# An antibody Fv against ribonuclease P protein component 2

The target is ribonuclease P protein component 2 from Methanococcus maripaludis: MLKTLPPTLREKKRYVALEIIYEMELSQKDVISVVRNALLNYSGVLGCSRTNPWLIDYGHPYGILRISREEVDTLRSSLSLMGEHKKKPINIRIIGISNSVKHIREKFLHVPHEPYYKVIQKLKRKGPKK

The starting Fv is: VH: EVQLVQSGAEVKKPGSSVKVSCKASGGSINDYWVSWVRQAPGQGLEWMGVIFPDIDYTNYAQKFQGRVTITADESTSTAYMELSSLRSEDTAVYYCARNGPGSGFASFVYWGQGTLVTVSS VL: NFMLTQPHSVSESPGKTVTISCTRSSGSIGSDSVQWYQQRPGSAPTTVIYENDSRLSGVPDRFSGSIDSSSNSASLTISGLKTEDEADYYCQSGDFLRMYAVFGGGTKLTVL

In silico complex, binder last:
């Protein structure tokens, strides 16, 4: 729930386009949990609180995460150090950062970005040309 | 607890416009997605469009593109839906709905009570 | 756009269990969350299940939601049916990339 805040506090936000690389479809709850755990492991409870991650939209494998403007590098470090979820490899890529959800969707999500596992699956179906 | 309170029923003539309000009490709408959904008599639910008020970002169902405008007033925690060029088939109950914390734009958790709009020829 | 297909009606006796299906026509059921709404005659919809399997506060635990990737469908299961459960039930999902929401056609549950 959003508390009633002055407009200037809302301007201290960044929106982050995410791509989830995992062997199966993750739910929104799973993604929030993975992101929060990565932040907790890297920066502790206070760092996670300062980052204030809020997944504002999600459709596997893409999501839009809102964070505190000052904590972009914290998020990058946290996600880069994370390597598994439920004992399986996972990677969460940052594919774009903006103060505008419109910019996120039009520039970073609207451009066709095939996740590498789909590219690999497509190549396997067509067979090797070499 | 968040409640969404909508404006009262309206009777409109064909060709006119209607603007329905949706005020959130017990919370702000600025960090949430607010959708508008309608239901014609005896019919199912039909999504019309959505706004993310914090950045005034909107998207509309293709069927309503060009006739619907969704806006929000941050200071009063109120969303608005305006439908123009009304026809008899626009007679319906119009609902606003807000998503939950940390959920996708279409994960509606709170619903307004509905606003009956009657378009009489 | 994709469609969500529900049975038009289901009926079952008090105390029994009913399952209402919701099948997605294209794209994966697992890519976007599925919600379930209850609507009694003359009333606004209320959320029973959101994000596939999460109950809204105040919803009895006899309501449960699930998804099945192999049949590309979601299900609402109501155990221990009560006469007060008689209502229309809608499934709903979205399309994140194209940014729109889709409702199923609705299922009328009758408790006999």
């Amino acid at each position: 729930m959003l508390k009633t805040l002055p407009p200037t506090l809302r301007e201290k936000k960044r929106y982050v386009a995410l791509e989830i690389i995992y062997e199966m479809e993750l739910s929104q709850k799973d993604v929030i949990s993975v992101v929060r755990n990565a932040l907790l492991n890297y920066s502790g409870v206070l760092g996670c609180s300062r980052t204030n991650p809020w997944l504002i939209d999600y459709g596997h494998p893409y999501g839009i995460l809102r964070i505190s403007r000052e904590e972009v590098d914290t998020l990058r470090s946290s996600l880069s150090l994370m390597g598994e979820h439920k004992k399986k490899p996972i990677n969460i890529r940052i594919i774009g950062i903006s103060n505008s959800v419109k910019h996120i969707r039009e520039k970073f999500l609207h451009v066709p970005h095939e996740p590498y596992y789909k590219v690999i699956q497509k190549l396997k179906r067509k067979g090797p040309k070499k | 607890e968040v409640q969404l309170v909508q404006s009262g029923a309206e009777v409109k003539k064909p060709g006119s416009s209607v603007k329905v309000s949706c005020k959130a009490s017990g919370g702000s709408i600025n960090d949430y997605w607010v959708s508008w959904v309608r239901q014609a008599p005896g019919q199912g639910l039909e999504w019309m469009g959505v706004i993310f008020p914090d950045i005034d970002y909107t998207n509309y169902a293709q069927k309503f593109q060009g006739r619907v405008t969704i806006t929000a007033d941050e200071s009063t925690s109120t969303a608005y839906m305006e439908l123009s060029s009304l026809r008899s088939e626009d007679t319906a109950v119009y609902y606003c709905a807000r998503n939950g914390p940390g959920s996708g734009f279409a994960s509606f958790v709170y619903w307004g009570q509905g606003t009956l709009v009657t378009v009489s020829s | 756009n994709f469609m969500l297909t529900q049975p038009h009606s289901v009926s079952e006796s008090p105390g029994k269990t009913v399952t209402i299906s919701c099948t997605r026509s294209s794209g994966s059921i697992g890519s976007d969350s599925v919600q379930w709404y209850q609507q009694r005659p003359g009333s606004a919809p209320t959320t029973v299940i959101y994000e596939n399997d999460s109950r809204l506060s105040g919803v009895p635990d006899r309501f449960s939601g699930s998804i099945d990737s192999s049949s590309n469908s979601a299900s609402l299961t109501i155990s221990g049916l009560k006469t007060e459960d008689e209502a229309d039930y809608y499934c709903q999902s979205g399309d994140f990339l194209r940014m729109y929401a889709v409702f199923g056609g609705g299922t009328k549950l009758t408790v006999l």

The site centers on target strands carrying Lys13, Tyr15, Trp54 through Gly59, Tyr62 through Ile64, and Arg66. Flanking helices contribute Gln28 and Lys29, and Val101, Lys102 and Arg105. Initially, heavy-chain Asp31 and Asp54 meet the basic strand residues, CDR-H3 offers its backbone to target Gln28 and Asp57, and light-chain Phe96 lies across the strands.

Numbering is sequential along each chain. All structures and outcomes here come from prediction, not measurement.

## 1. Heavy-chain Y57E/F105L

With heavy-chain Y57E/F105L, the candidate ranks far higher than the starting design. In CDR-H2, Tyr57 lies against target Lys102 and Arg105, hydrogen bonding to the latter. In a shifted pose, Glu57 instead bonds to target Ser100 and the backbone of Val101 and Lys102. A loop enters a helix here, so the carboxylate plausibly caps exposed amides.

In CDR-H3, Leu105 keeps the backbone bond to target Asp57 without phenylalanine's packing. Neither mutation can be credited alone, and both enter the parent sequence.

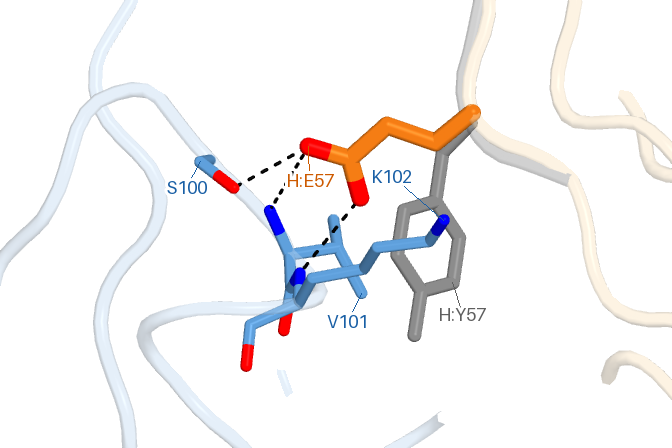
Heavy-chain Y57E, with the old binder overlaid on the new pose, shows the old side chain in gray, the new in orange, and target Ser100, Val101 and Lys102 in blue. Here and below, any dashes link polar atoms that lie close in one sampled model; the description keeps to bonds found in a majority of the models.

## 2. Heavy-chain E57D and light-chain L97S

Heavy-chain E57D with light-chain L97S is computed to be strongly unfavorable. The shorter acid loses the hydrogen bonds around target Ser100 and only grazes the helix, suggesting that reach matters as well as charge. In CDR-L3, serine gives up leucine's hydrophobic contact with target Leu109 and Val111. Either loss could contribute.

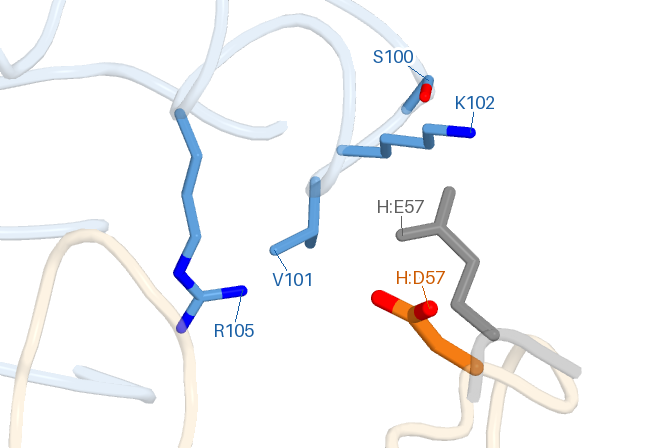
Heavy-chain E57D is shown beside target Ser100, Val101, Lys102 and Arg105.

## 3. Heavy-chain G102S and light-chain F96K/M99R

Combining heavy-chain G102S with light-chain F96K/M99R makes the Fv much less likely to bind, by the model. It docks differently. Lysine loses the broad strand contact of light-chain Phe96, while the new arginine bonds to the backbone of target Ile56 but sits near the like charge of target Arg105. The serine makes only glancing contact. Replacing two hydrophobic side chains with cations probably suits this surface poorly.

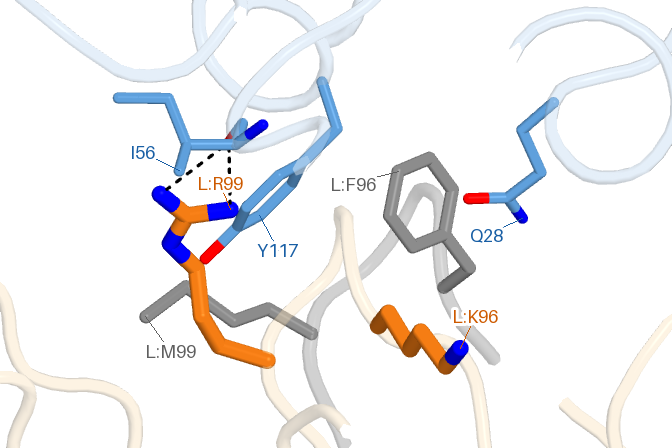
Light-chain F96K/M99R appears with target Gln28, Ile56 and Tyr117, the old binder overlaid on the new pose.

## 4. Heavy-chain D54Y/G102Y

The heavy-chain D54Y/G102Y candidate ranks lower than the parent sequence. Asp54 in CDR-H2 forms salt bridges with target Lys13 and Arg66 and a hydrogen bond with target Tyr15. Tyrosine trades these for packing and a backbone bond at target Leu9. Heavy-chain Tyr102 adds contact with target Lys29 and Ile32, but the extra surface apparently cannot replace the charged network.

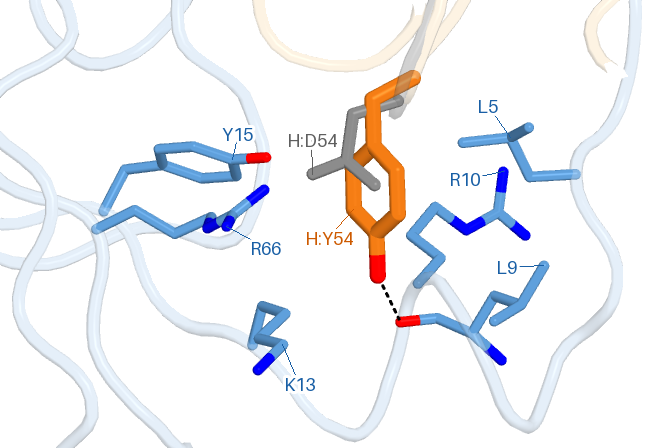
Heavy-chain D54Y is drawn among target Leu9, Lys13, Tyr15 and Arg66.

## 5. Heavy-chain I55L and light-chain M99L

Together, heavy-chain I55L and light-chain M99L are computed to be unfavorable. Each leucine keeps its predecessor's partners: target Tyr15 and Val101 for the first, target Arg105 for the second. Yet the pose moves, and target Tyr15 loses its contacts with heavy-chain Phe52 and Asp54. Even conservative changes of shape may disturb their neighbors.

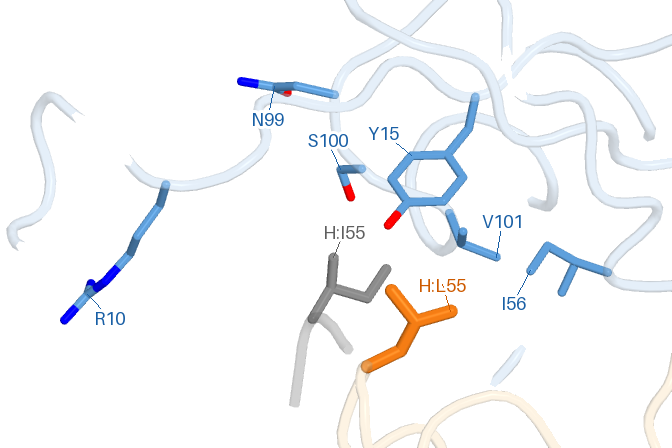
Target Tyr15, Ile56, Ser100 and Val101 frame heavy-chain I55L.

## 6. Heavy-chain D31Q/S103I and light-chain L97D

A candidate carrying heavy-chain D31Q/S103I and light-chain L97D ranks far lower. It has no reliable pose, so only the old contacts offer clues. The mutations remove a CDR-H1 charge paired with target Arg66, add bulk where CDR-H3 bonds to target Gln28, and substitute an acid for the leucine touching target Leu109 and Val111.

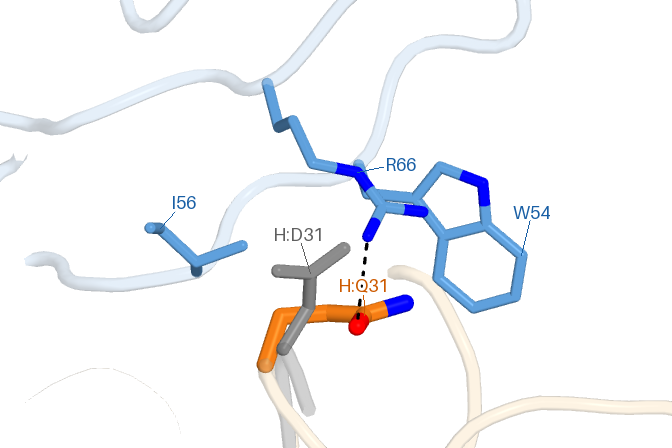
Heavy-chain D31Q appears with target Trp54, Ile56 and Arg66, the old binder superposed on the new pose.

## 7. Heavy-chain P101Y and light-chain R98V

By the model, heavy-chain P101Y with light-chain R98V is much less likely to bind. In the parent sequence, the proline only brushes target Trp54 and the arginine rests on target Val111. The candidate cannot be placed with confidence, and those modest contacts do not explain why. Proline may help shape CDR-H3.

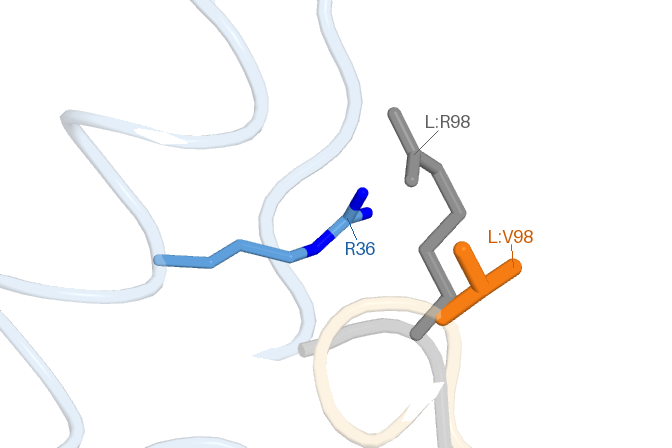
Light-chain R98V is shown with target Arg36, the old binder overlaid on the new pose.

## 8. Heavy-chain D54W/G102Y

Heavy-chain D54W/G102Y is computed to be strongly unfavorable. Tryptophan lies against target Lys13 and Arg66 but cannot pair with their charges, while the tyrosine again meets target Lys29 and Ile32. The Fv shifts, gaining contacts with target Lys3 and separating heavy-chain Glu57 from target Ser100. Since candidate 4 shares G102Y, tryptophan appears less well tolerated than tyrosine at heavy-chain position 54.

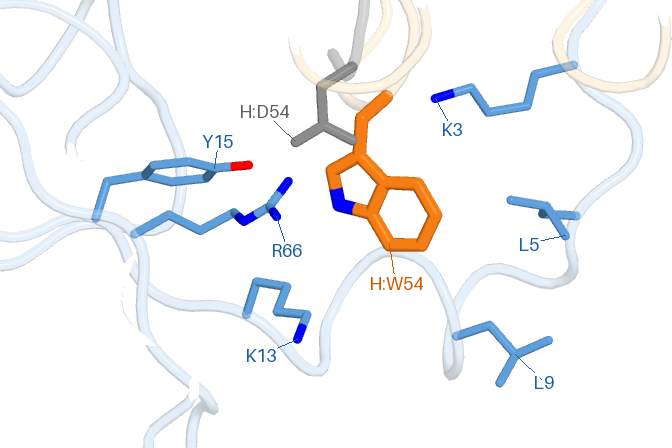
Heavy-chain D54W is drawn with target Lys3, Lys13, Tyr15 and Arg66.

## 9. Heavy-chain G102T and light-chain R98I

With heavy-chain G102T and light-chain R98I, the Fv ranks far lower. No dependable pose emerges. The original glycine hardly touches target Gln28, so any role it has may lie in loop conformation. Isoleucine could in principle replace arginine against target Val111, and the contacts leave the result unexplained.

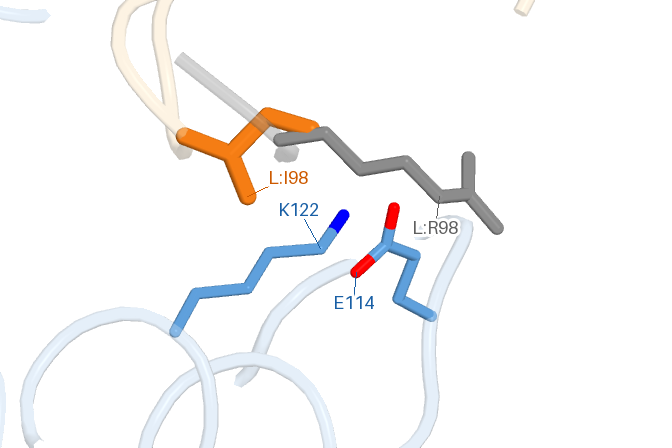
Light-chain R98I appears with target Glu114 and Lys122, the old binder superposed on the new pose.

## 10. Heavy-chain E57D/L105F

Heavy-chain E57D/L105F leaves the candidate much less likely to bind, by the model. Phenylalanine recovers its packing against target Asp57. The new aspartate abandons the start of the helix for a salt bridge with target Arg105, and in the shifted pose heavy-chain Phe52 leaves target Tyr15 and Ile56. That salt bridge seems a poor exchange for glutamate's hydrogen bonds.

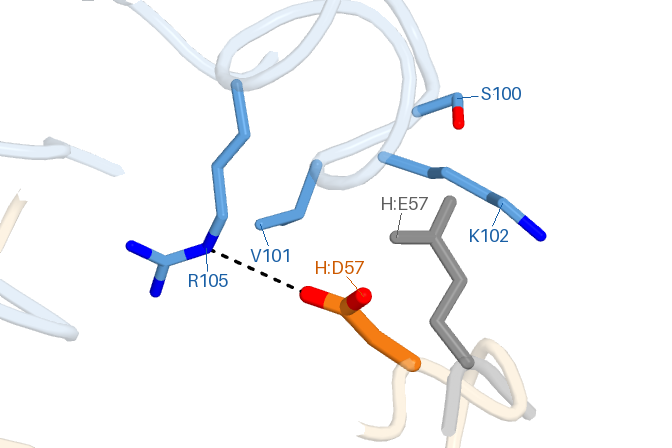
Target Ser100, Val101, Lys102 and Arg105 accompany heavy-chain E57D.

## 11. Heavy-chain D31W/G104Y

The heavy-chain D31W/G104Y pair ranks lower. Tryptophan contacts target Met1, Trp54 and Arg66 but forfeits the salt bridge to that arginine. Tyrosine rests on target Tyr58, whereas glycine's backbone bonds to target Gln28. The pose also moves, parting heavy-chain Asp54 from target Lys13. Aromatic packing apparently fails to repay the lost polar contacts.

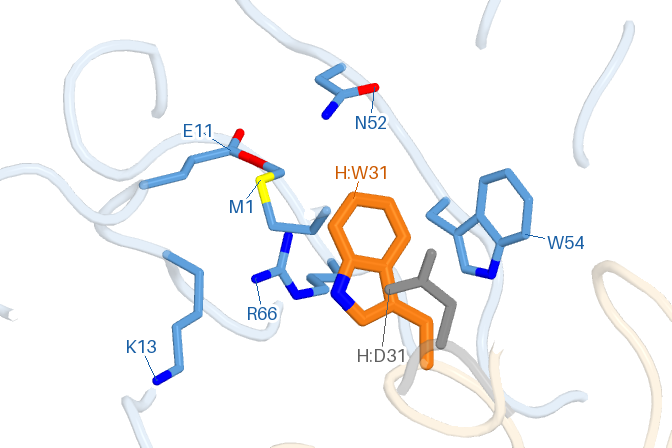
Heavy-chain D31W is shown among target Met1, Lys13, Trp54 and Arg66.

## 12. Heavy-chain E57Y/L105K

Introducing heavy-chain E57Y/L105K is computed to be strongly unfavorable. The resulting pose is uncertain. Tyrosine removes the carboxylate that bonds to the target helix, and lysine offers no evident rescue despite nearby target Asp57. The parent sequence engages that aspartate through backbone, so a complementary side-chain charge need not help.

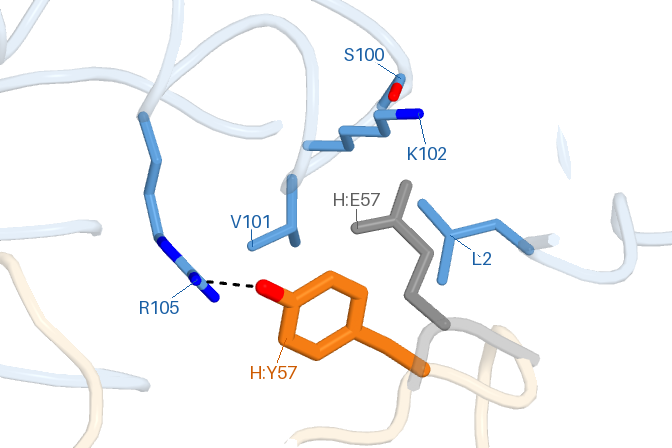
Heavy-chain E57Y appears with target Ser100, Val101, Lys102 and Arg105, the old binder overlaid on the new pose.

## 13. Heavy-chain P101D and light-chain M99L

Heavy-chain P101D with light-chain M99L ranks far lower. Aspartate, like proline, only grazes target Trp54, and leucine keeps target Arg105 while adding His113. The shifted Fv gains salt bridges to target Lys3 and Arg105, but heavy-chain Phe52 and Asp54 lose target Tyr15. The same loss accompanies M99L in candidate 5, so proline's removal cannot be singled out.

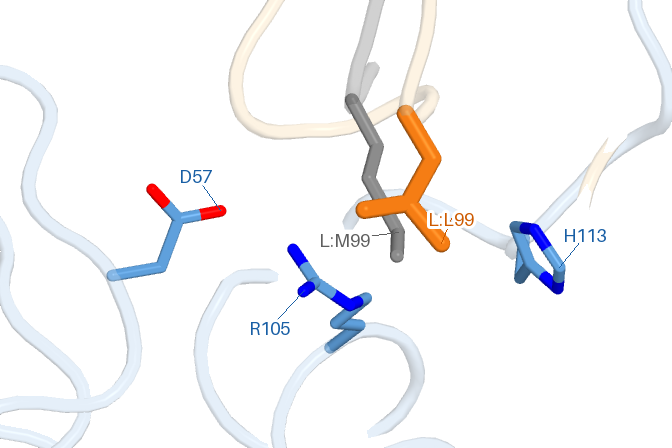
Light-chain M99L is drawn beside target Asp57, Arg105 and His113.

## 14. Heavy-chain D54E and light-chain M99L

By the model, the candidate with heavy-chain D54E and light-chain M99L is less likely to bind. Glutamate preserves the bonds to target Lys13, Arg66 and Tyr15, and leucine still touches target Arg105. However, the pose shifts, taking heavy-chain Phe52 off target Tyr15 and heavy-chain Glu57 off target Ser100. The cost may lie in these indirect losses.

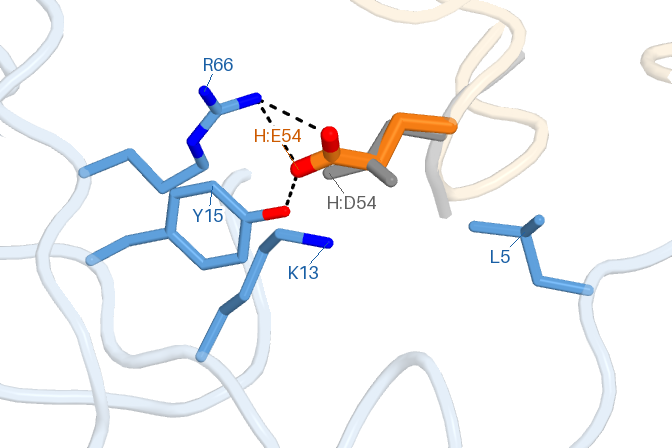
Target Leu5, Lys13, Tyr15 and Arg66 frame heavy-chain D54E.

## 15. Heavy-chain S28T/F52Y and light-chain R98K

Heavy-chain S28T/F52Y with light-chain R98K ranks slightly higher, and all three mutations join the parent sequence. Tyr52 in CDR-H2 keeps the ring against target Tyr15 and Ile56 and adds a hydrogen bond to target Arg66. Heavy-chain position 28 stays out of steady contact, and the lysine drops arginine's contact with target Val111. The added hydroxyl is a plausible source of the small gain, though it is not tested alone.

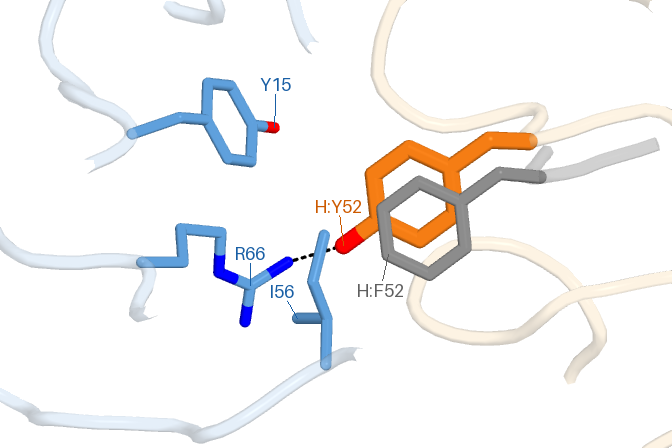
Heavy-chain F52Y is shown with target Tyr15, Ile56 and Arg66.

## 16. Heavy-chain Y52R/I55L and light-chain D95H

The combination of heavy-chain Y52R/I55L and light-chain D95H is computed to be strongly unfavorable. There is no trustworthy pose to inspect. Arginine replaces a ring that bonds to target Arg66, so repulsion is plausible. Leucine reshapes a side chain fitted against target Tyr15, Ser100 and Val101, while light-chain Asp95 has no persistent target contact to lose.

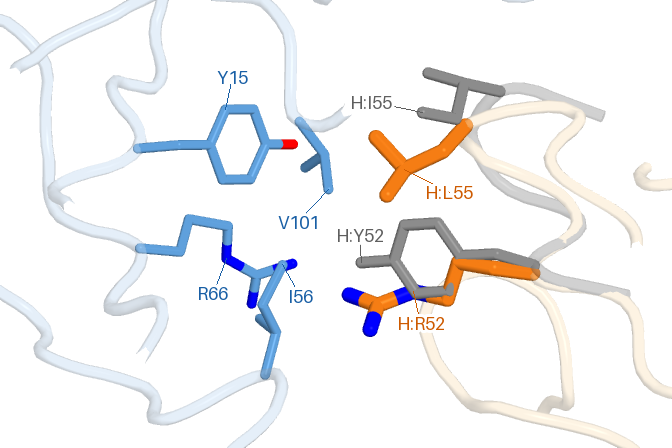
Heavy-chain Y52R/I55L appears with target Tyr15, Ile56, Arg66 and Val101, the old binder superposed on the new pose.

## 17. Heavy-chain D31Q/E57H

With heavy-chain D31Q/E57H, the Fv is much less likely to bind, by the model. Glutamine merely brushes target Lys13 and Arg66, where aspartate forms salt bridges. Histidine still lies against target Val101 and Lys102 but makes none of glutamate's hydrogen bonds. Occupying these sites seems insufficient without the carboxylates, although the two effects cannot be separated.

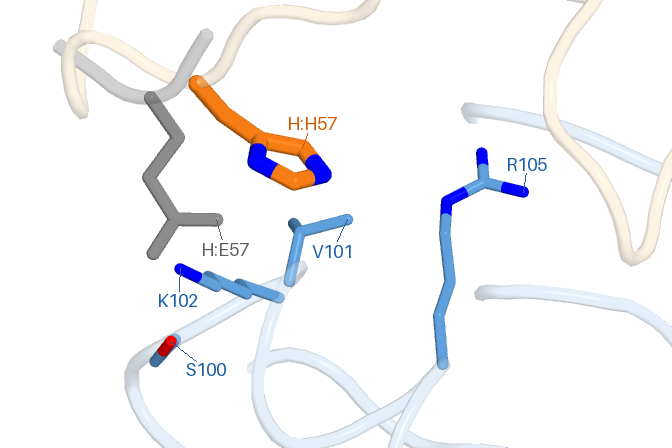
Heavy-chain E57H is drawn beside target Ser100, Val101, Lys102 and Arg105.

## 18. Heavy-chain D54E/T58I/L105F

The heavy-chain D54E/T58I/L105F candidate ranks far lower. Glutamate keeps the salt bridges but loses the bond to target Tyr15, and isoleucine lacks threonine's backbone bond to target Lys102. Phenylalanine again meets target Asp57, yet the pose shifts and heavy-chain Tyr52 leaves target Tyr15. A disturbed CDR-H2 fit is a reasonable reading.

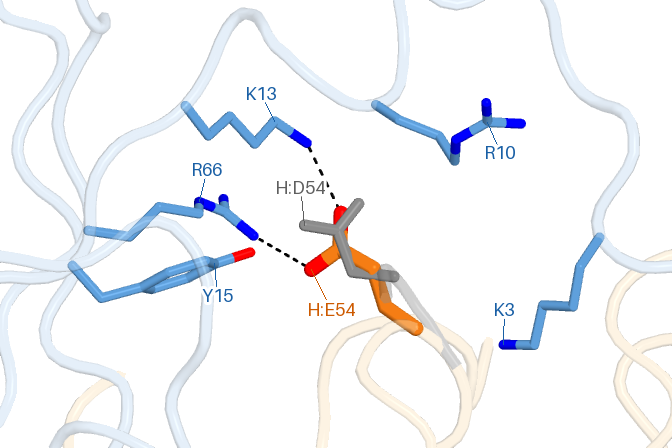
Heavy-chain D54E is shown among target Lys13, Tyr15 and Arg66.

## 19. Light-chain D32Q/L56P

Light-chain D32Q/L56P is computed to be slightly favorable, and both mutations are kept. In CDR-L1, Asp32 has no steady partner, whereas the longer, neutral glutamine hydrogen bonds to the backbone of target Tyr58. Nearby, light-chain Ser28 and Ser31 gain bonds to target Glu25 and His60, respectively. Light-chain position 56 remains out of regular contact. This suggests a better seated CDR-L1, without excluding an indirect effect of proline.

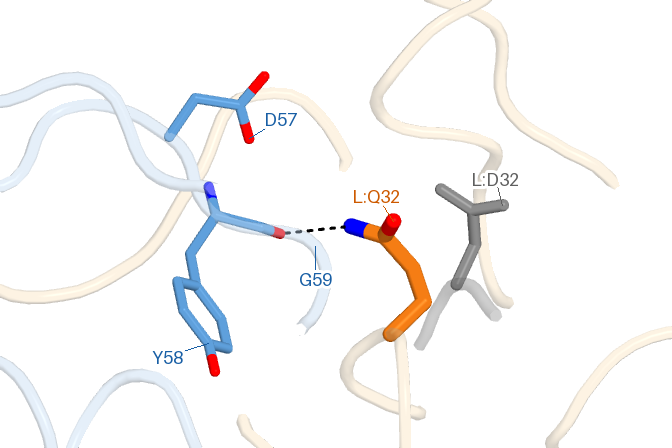
Light-chain D32Q is drawn with target Asp57, Tyr58 and Gly59.

## The resulting design

Candidate 19 ranks highest overall: VH: EVQLVQSGAEVKKPGSSVKVSCKASGGTINDYWVSWVRQAPGQGLEWMGVIYPDIDETNYAQKFQGRVTITADESTSTAYMELSSLRSEDTAVYYCARNGPGSGLASFVYWGQGTLVTVSS VL: NFMLTQPHSVSESPGKTVTISCTRSSGSIGSQSVQWYQQRPGSAPTTVIYENDSRPSGVPDRFSGSIDSSSNSASLTISGLKTEDEADYYCQSGDFLKMYAVFGGGTKLTVL

It carries heavy-chain S28T/F52Y/Y57E/F105L and light-chain D32Q/L56P/R98K. It ranks far higher than the start, and its interface is predicted with confidence.

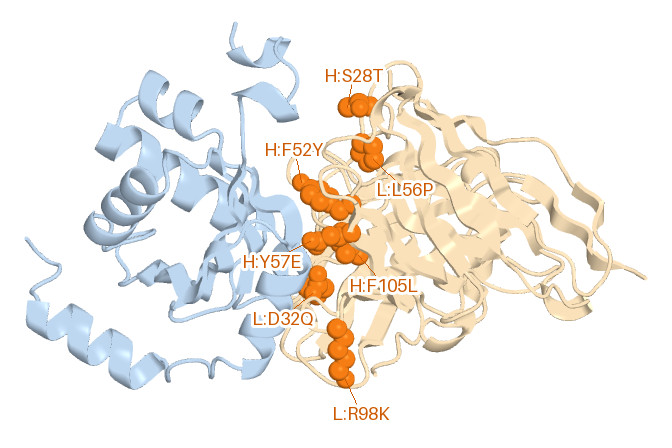
The final complex shows the target in pale blue and the Fv in pale orange, with side chains that differ from the start as orange spheres.

## What the predictions favor

The predictions favor a closely fitted heavy-chain CDR-H2. Glutamate at its position 57 reaches target Ser100 and the adjoining helix backbone, and candidates with aspartate, histidine or tyrosine there rank far lower, always alongside another change. Heavy-chain Asp31 and Asp54 supply short acids for the basic patch of target Lys13 and Arg66. An aromatic ring at heavy-chain position 52, perhaps best tyrosine, joins heavy-chain Ile55 in covering target Tyr15.

Elsewhere, the favored designs keep heavy-chain Pro101, Gly102 and Gly104, with CDR-H3 bonding through its backbone to target Gln28 and Asp57. They retain light-chain Phe96 on the strands and light-chain Met99 against target Arg105, and may gain a little from light-chain Gln32 reaching the target backbone.

The predictions disfavor combinations that remove or resize the acids, put cations near target Arg66 or Arg105, or enlarge the CDR-H3 glycines. New peripheral contacts do not appear to compensate when CDR-H2 slips from target Tyr15 or Ser100.